The target is peptide-N4-(N-acetyl-beta-glucosaminyl)asparagine amidase A from Botryosphaeriales.

Target sequence: MGNGEIVNGHGPLTLQKALDIARDNESGVDPSVYAFLQRELQSVWSKLLAQPDDYVFTRDEFGLFNYFRQQYDGNEVATKAVQRFWNHYRNADPASRG

Starting nanobody, numbered sequentially along its chain: QVQLQESGGGLVQPGGSLRLSCAASGSTSSIFLTGWYRQDPGKGRELVALITSDGTTSYAGSVKGRFTISRDNAKNTVYLEMSSLKPEDTAVYYCNANTFGDEGDLKSFWGQGTQVTVSS

Modelled complex:
Amino acid sequence: MGNGEIVNGHGPLTLQKALDIARDNESGVDPSVYAFLQRELQSVWSKLLAQPDDYVFTRDEFGLFNYFRQQYDGNEVATKAVQRFWNHYRNADPASRG
Amino acid sequence: QVQLQESGGGLVQPGGSLRLSCAASGSTSSIFLTGWYRQDPGKGRELVALITSDGTTSYAGSVKGRFTISRDNAKNTVYLEMSSLKPEDTAVYYCNANTFGDEGDLKSFWGQGTQVTVSS
């Protein structure tokens, strides 16, 4: 099996593909897409809380986490995690590294 | 929809202990993150502790070692065990739950709060 889970007519489902489907919202989203996103978000939160001061999201994890960021207003762990991702991304720019 | 009911607050002397409860009802199977926050009058809510649906926990630095968050899945209840209480722990404590909605959205639910007062 390749990456992603096959979900009701969507082919192999990646996190980015699932987010694109959810953002479109045109015709109602297949419940299995929501179930996939729920499992992934639960996993991201668990990873974050295991290392709340140090965990750096992957780009895909950040995409999912940030999609819902407004729901975490007042959550300092979430705010710091977002800032940590952006600091890491800036410092990891290949063009700026020797 | 989720409804949250806090209980267990009260007046306690410094060094004392309290156990707060946050009982959830309604569509509780979609809750993926529950937390305790606290608030002084005129200030924003401060995060105290978080627990995920798989049991991973995190704490604000000011309460580490003194507070413990836990979950009883059979009762749909999240607890905050508070020990070695200090006057600065005085606040209204709120339970918050984050759930998945049916339309690919997240929903956030809050209890009405329970007062904790630490005073000699």

The structures and effects on binding described here all come from computation, not from experiment.

Step 1. What happens when the binder's Leu33 (CDR1) is changed to Val and Asn98 (CDR3) to Thr?

Result: The pair is predicted to be severely damaging. Leu33 rests against target Trp45, while Asn98 only grazes target Gln71. The variant cannot be placed reliably. A shorter Val may fall short of the tryptophan, but either mutation could be responsible.

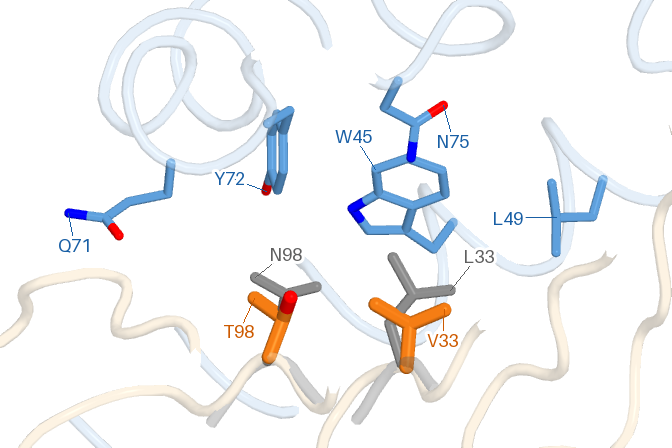
Leu33 to Val and Asn98 to Thr near target Trp45 and Gln71, with old side chains gray, new ones orange and target residues blue. Each close-up shows one of several predicted models, with close polar atoms joined by dashes; only those that persist from model to model count as bonds in the text.

Step 2. What follows from mutating Ser53 to His in CDR2 and Phe100 to Gln in CDR3?

Result: The variant is predicted to bind more weakly, and its position is uncertain. Ser53 hardly reaches target Gln42, whereas Phe100 lies against target Leu37, Gln38 and Leu41. Polar Gln probably suits those leucines poorly, though His53 may also contribute.

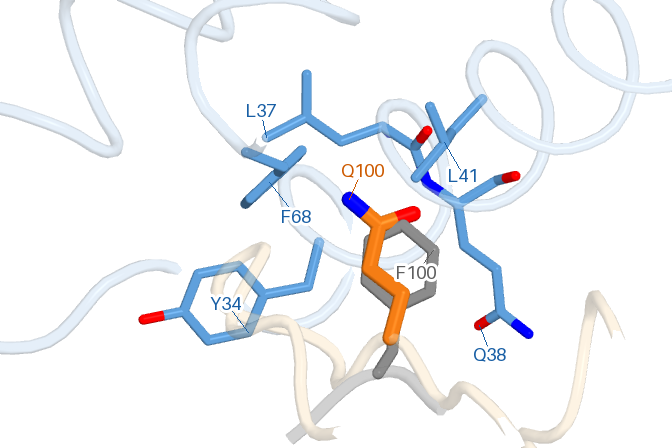
Phe100 to Gln, with target Leu37, Gln38 and Leu41.

Step 3. How does the CDR3 charge reversal Glu103 to Arg affect binding?

Result: It is predicted to impair binding. Glu103 hydrogen-bonds to target Tyr34 through its backbone, which Arg could also do in principle. With no dependable placement for the variant, the contacts leave the loss unexplained.

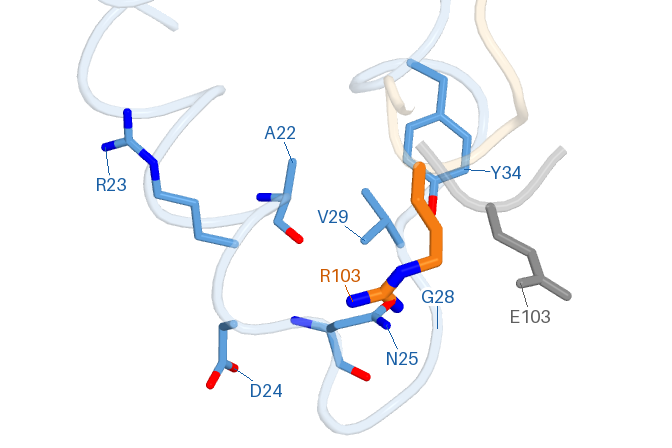
Glu103 to Arg, with target Arg23, Asp24 and Tyr34.

Step 4. What is the effect of Thr52 to Ile in CDR2?

Result: The mutation is predicted to be tolerated, with essentially no change. Ile keeps the threonine's contacts with target Trp45 and Leu49 and adds Ser46. Binder Thr56 and Asn98 gain hydrogen bonds to target Ser46 and the Gln71 backbone, respectively. These additions bring no net benefit, so the starting sequence remains the working design.

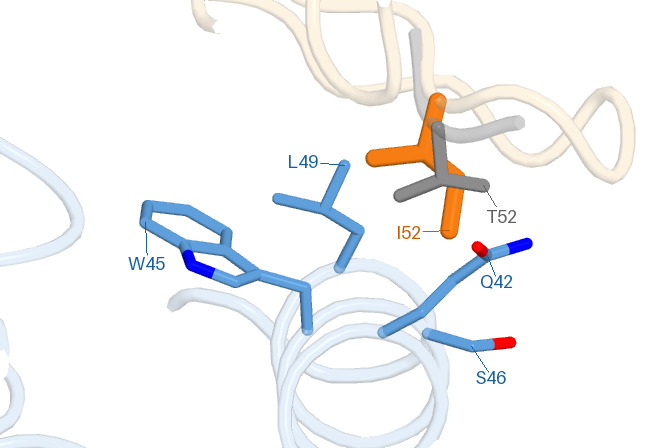
Thr52 to Ile, with target Trp45, Ser46 and Leu49.

Step 5. How does the binder fare with Phe100 to Arg?

Result: Binding is predicted to be greatly impaired, and no clear arrangement emerges. The ring that covers target Leu37 and Leu41 gives way to a flexible, charged chain, which is probably costly to bury there.

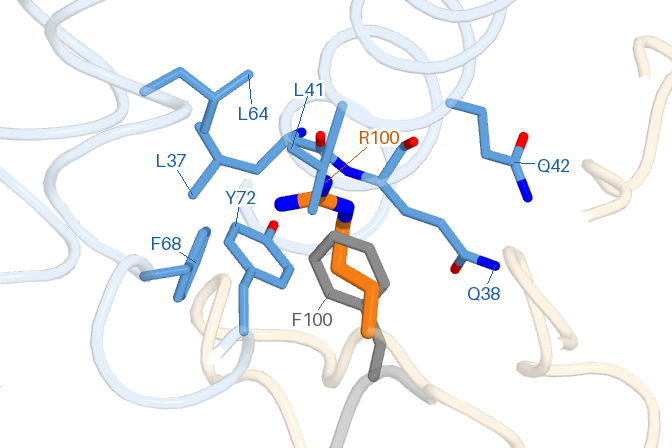
Phe100 to Arg, with target Leu37, Leu41 and Phe68.

Step 6. What about Phe100 to Val?

Result: This variant is predicted to bind much more weakly and cannot be positioned with confidence. Val is nonpolar but small, and probably cannot span target Leu37, Gln38 and Leu41. Together with Gln and Arg, it suggests that the site needs both bulk and hydrophobicity.

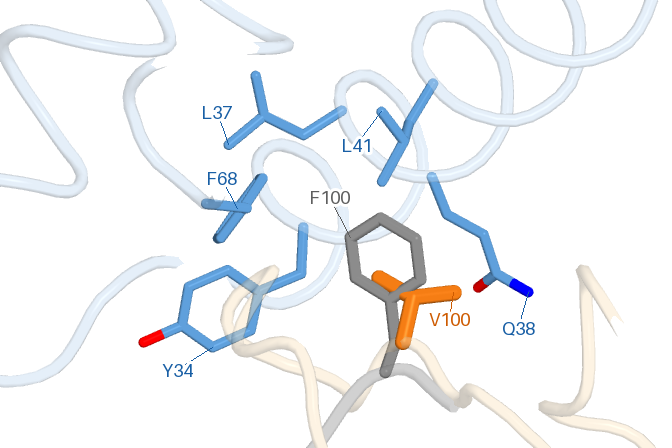
Phe100 to Val, with target Leu37, Gln38 and Leu41.

Step 7. What does Leu33 to Lys do?

Result: It is predicted to be highly damaging, leaving the binder's placement unresolved. Lys replaces a compact, branched group against target Trp45 with a long, charged one, which likely fits the ring poorly.

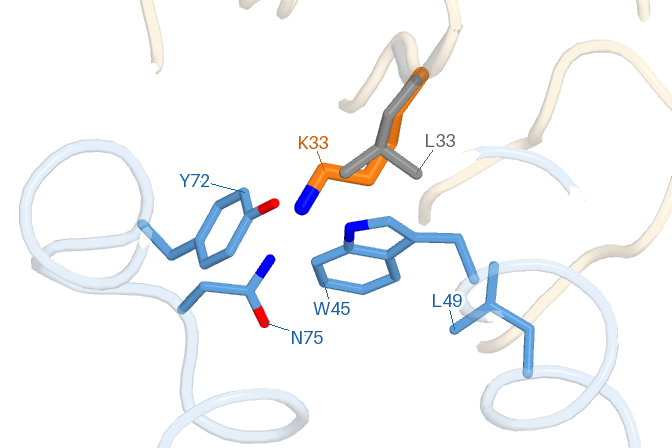
Leu33 to Lys, with target Trp45 and Leu49.

Step 8. What comes of combining Ser30 to Ala in CDR1 with Gly104 to Asn in CDR3?

Result: Together they are predicted to impair binding sharply, and the modelled complex is unreliable. Ser30 merely brushes target Gln38, while the Gly104 backbone hydrogen-bonds to target Tyr34. That bond may need a turn that glycine makes easily, but neither mutation is tested alone.

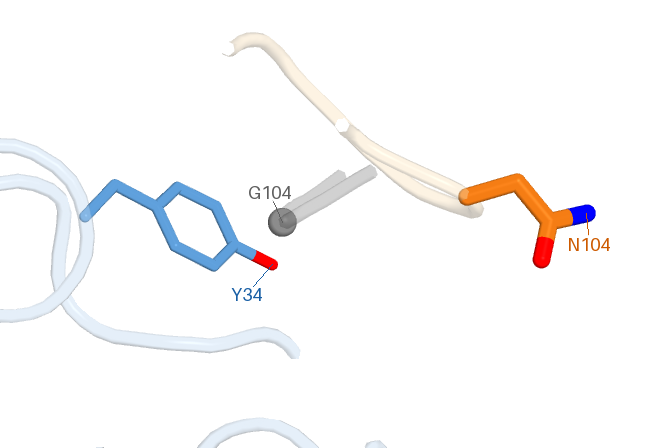
Gly104 to Asn, with target Tyr34.

Step 9. How does Leu106 to Ser in CDR3 change things?

Result: The mutation is predicted to be advantageous, and the variant becomes the working design. Leu106 lies against target Leu41, Phe68, Gln71 and Tyr72, with a backbone hydrogen bond to Gln71. Ser makes no persistent contact, and binder Glu103 loses its bond to target Tyr34. However, binder Asn98 now hydrogen-bonds to the backbone of target Gln71, and the backbone of binder Thr99 also bonds to that residue. Removing the leucine may let the loop settle more favorably.

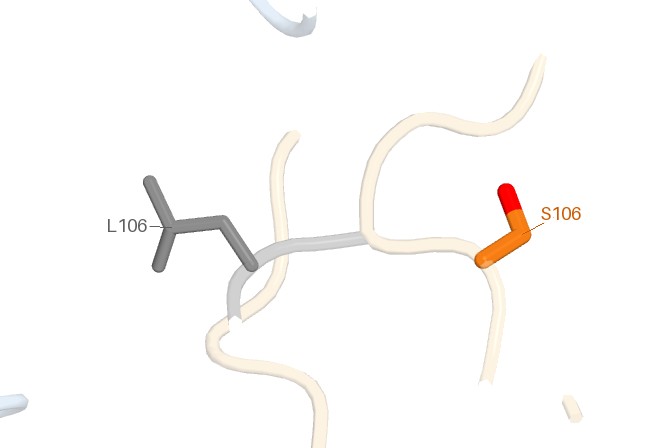
Leu106 to Ser, with no target residue near enough to be shown.

Step 10. What happens with Leu50 to Met in CDR2?

Result: Weaker binding is predicted. Met retains the leucine's contacts with target Leu49 and Val77 and also reaches Trp45, so the contacts do not explain the decline. Holding a more flexible side chain in place may carry a cost.

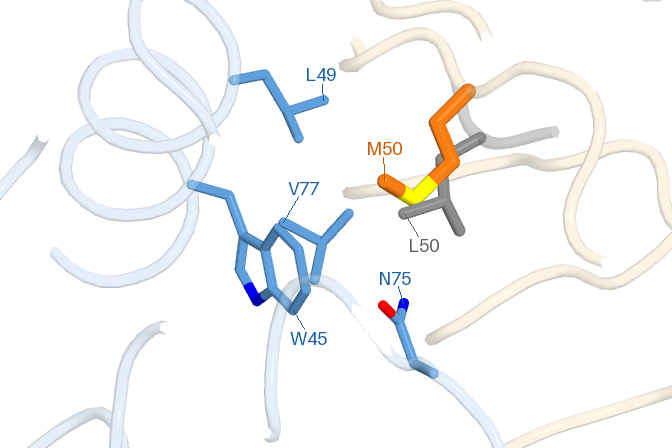
Leu50 to Met, with target Trp45, Leu49 and Val77.

Step 11. What is the outcome of Leu33 to Tyr with Ser108 to Gly in CDR3?

Result: The combination is predicted to be very damaging, with no trustworthy placement. In the working design, Leu33 meets target Trp45 and Ser108 meets target Gln71. Tyr may crowd the tryptophan and Gly may loosen the loop, but their effects cannot be separated.

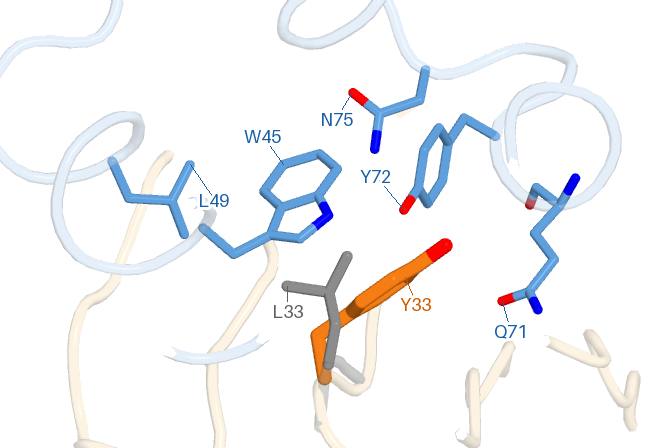
Leu33 to Tyr, with target Trp45, Gln71 and Tyr72.

Step 12. How does Leu33 to Met compare with the working design?

Result: It is predicted to bind far more weakly, and its arrangement is doubtful. Met is hydrophobic and similar in size to Leu, but unbranched. Considered alongside Val, Lys and Tyr, it suggests that the space beside target Trp45 selects for leucine's particular shape.

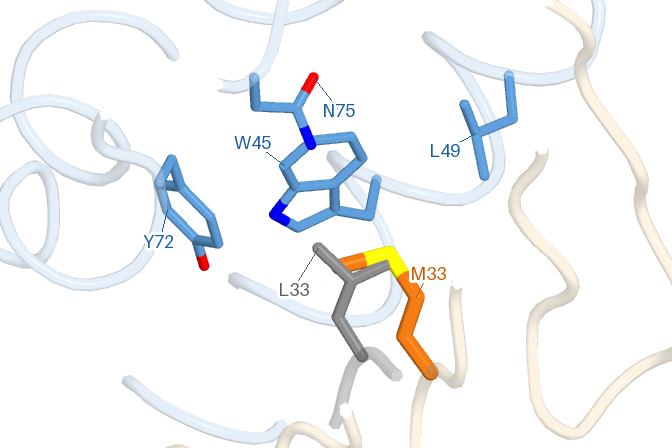
Leu33 to Met, with target Trp45 and Leu49.

Step 13. What do Thr56 to Val in CDR2 and Glu103 to Arg do together?

Result: They are predicted to improve binding, and both enter the working design. Thr56 contacts target Leu49. Val, with a methyl in place of the hydroxyl, meets both Leu49 and Ser46, and binder Thr52 also reaches Ser46. Glu103 has no lasting contact by now, and Arg only skims target Glu26, Ser27 and Tyr34.

A more hydrophobic group beside Leu49 is plausibly helpful, but Val56 is not tested alone. Arg103 is unfavorable in step 3, before Ser106 is introduced, so its effect may depend on the surrounding loop.

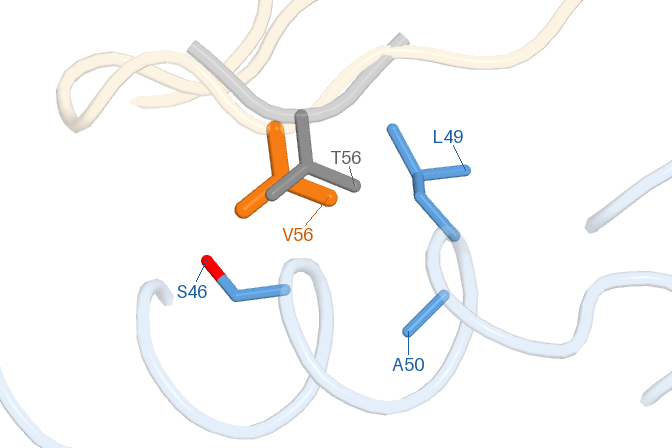
Thr56 to Val, with target Ser46, Leu49 and Ala50.

Step 14. What follows from Asp105 to Gly in CDR3?

Result: The variant is predicted to bind more tightly and takes over as the working design. Asp105 has no stable partner, whereas Gly forms a backbone-to-backbone hydrogen bond with target Tyr67. The backbone of binder Gly101 bonds to target Tyr34, and framework Tyr37 reaches target Gly74. Binder Phe32 trades target Tyr72 for Gln70, while binder Ser29 and Thr52 let go of target Gln38 and Ser46, respectively. Glycine's flexibility probably lets the loop lie closer to the target's main chain.

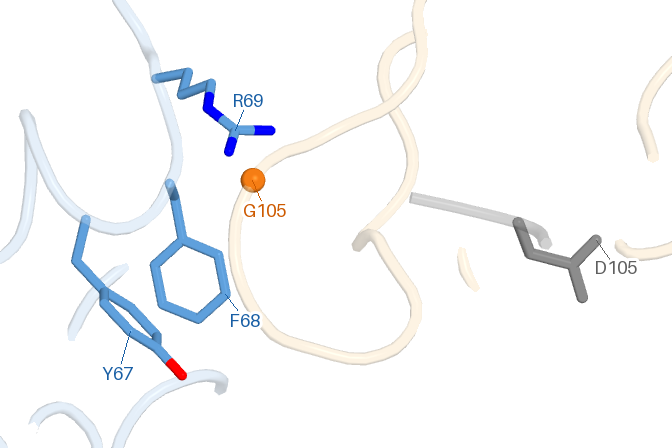
Asp105 to Gly, with target Tyr67, Phe68 and Arg69.

Step 15. What is the effect of Val56 to Ile?

Result: It is predicted to impair binding substantially. Val56 now touches target Ser46, Leu49 and Ala50, and Ile keeps only the first two. Farther away, binder Phe32, Tyr37 and Gly105 lose their contacts with target Gln70, Gly74 and Tyr67, respectively. The extra carbon may shift the whole binder, suggesting room for only a small side chain.

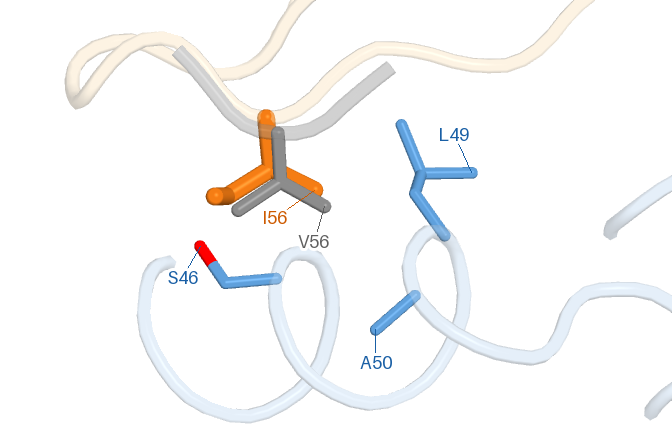
Val56 to Ile, with target Ser46, Leu49 and Ala50.

Step 16. How does the binder respond to Gly105 to Phe?

Result: The mutation is predicted to be damaging. Phe finds no consistent partner, and the backbone bond to target Tyr67 disappears, as do the other contacts gained in step 14. Binder Asn98 and Thr99 bond to target Gln71 again and Phe100 reaches target Tyr34, without making up the loss. Like Asp, Phe seems to prevent the close approach that Gly allows.

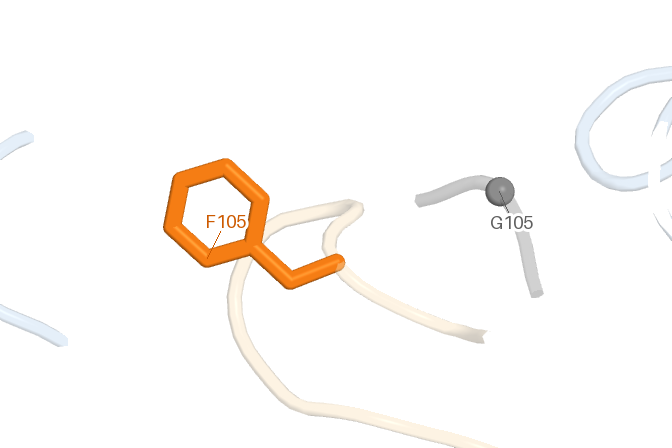
Gly105 to Phe, with no target residue within drawing range.

Step 17. What happens with Phe32 to Arg in CDR1 and Arg103 to Val?

Result: This pair is predicted to bind much more weakly, and no convincing placement is found. Phe32 sits against target Leu41, Trp45 and Gln70, while Arg103 has only glancing contacts with target Glu26, Ser27, Tyr34 and Tyr67. Putting a charge on the Leu41 and Trp45 patch is the likelier cause, though the mutations are not separated.

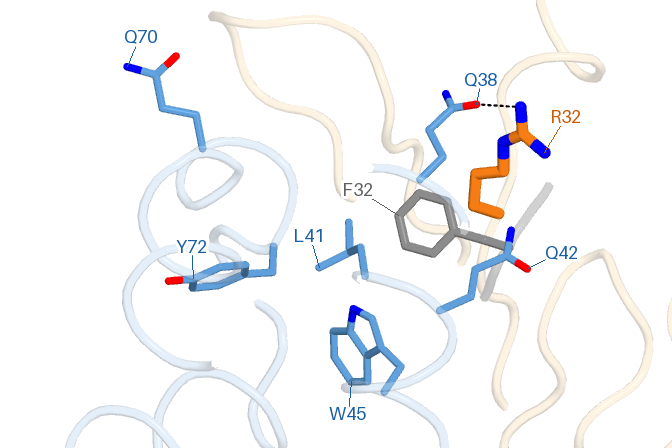
Phe32 to Arg, with target Leu41, Trp45 and Gln70.

The best design is the one from step 14, carrying Thr56 to Val, Glu103 to Arg, Asp105 to Gly and Leu106 to Ser. It is predicted to bind much more tightly than the starting nanobody, with a confidently modelled interface.

Final sequence: QVQLQESGGGLVQPGGSLRLSCAASGSTSSIFLTGWYRQDPGKGRELVALITSDGVTSYAGSVKGRFTISRDNAKNTVYLEMSSLKPEDTAVYYCNANTFGDRGGSKSFWGQGTQVTVSS

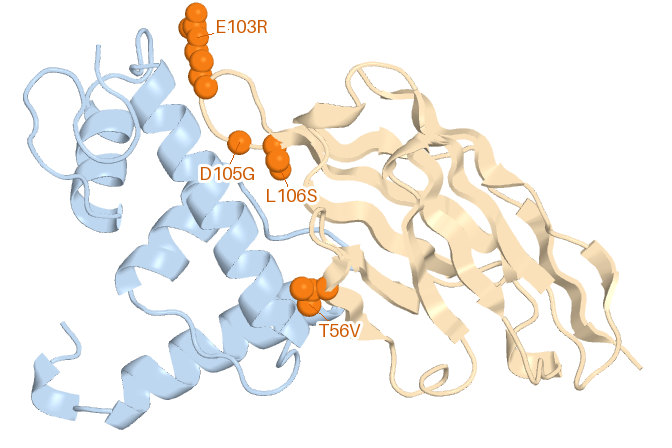
The whole final complex, with the target pale blue, the binder pale orange and side chains that differ from the start as orange spheres.

Against this target, the predictions favor closely fitting nonpolar side chains over the helical patch of Leu41, Trp45 and Leu49. On the binder, that means Leu33 against the tryptophan, Phe100 against target Gln38, Leu41 and Phe68, and probably Phe32 beside them. Binder Leu50 bridges target Leu49 and Val77, position 52 accepts Thr or Ile, and position 56 suits a small Val. Binder Asp54 keeps a hydrogen bond to target Ser46, although it is never varied.

Further along CDR3, the predictions favor small residues that expose the backbone. Binder Gly101 and Gly104 bond to target Tyr34, and Gly105 to target Tyr67. Binder Ser106, initially without a steady partner, ends up hydrogen-bonded to target Gln70 and the Phe68 backbone.

The modelled outcomes argue against charged or small residues at binder position 100, against replacing Leu33 or Leu50 even with Met, and against extra bulk at 56, 105 or 106. On this surface, shape and loop freedom appear to matter more than simply adding contacts.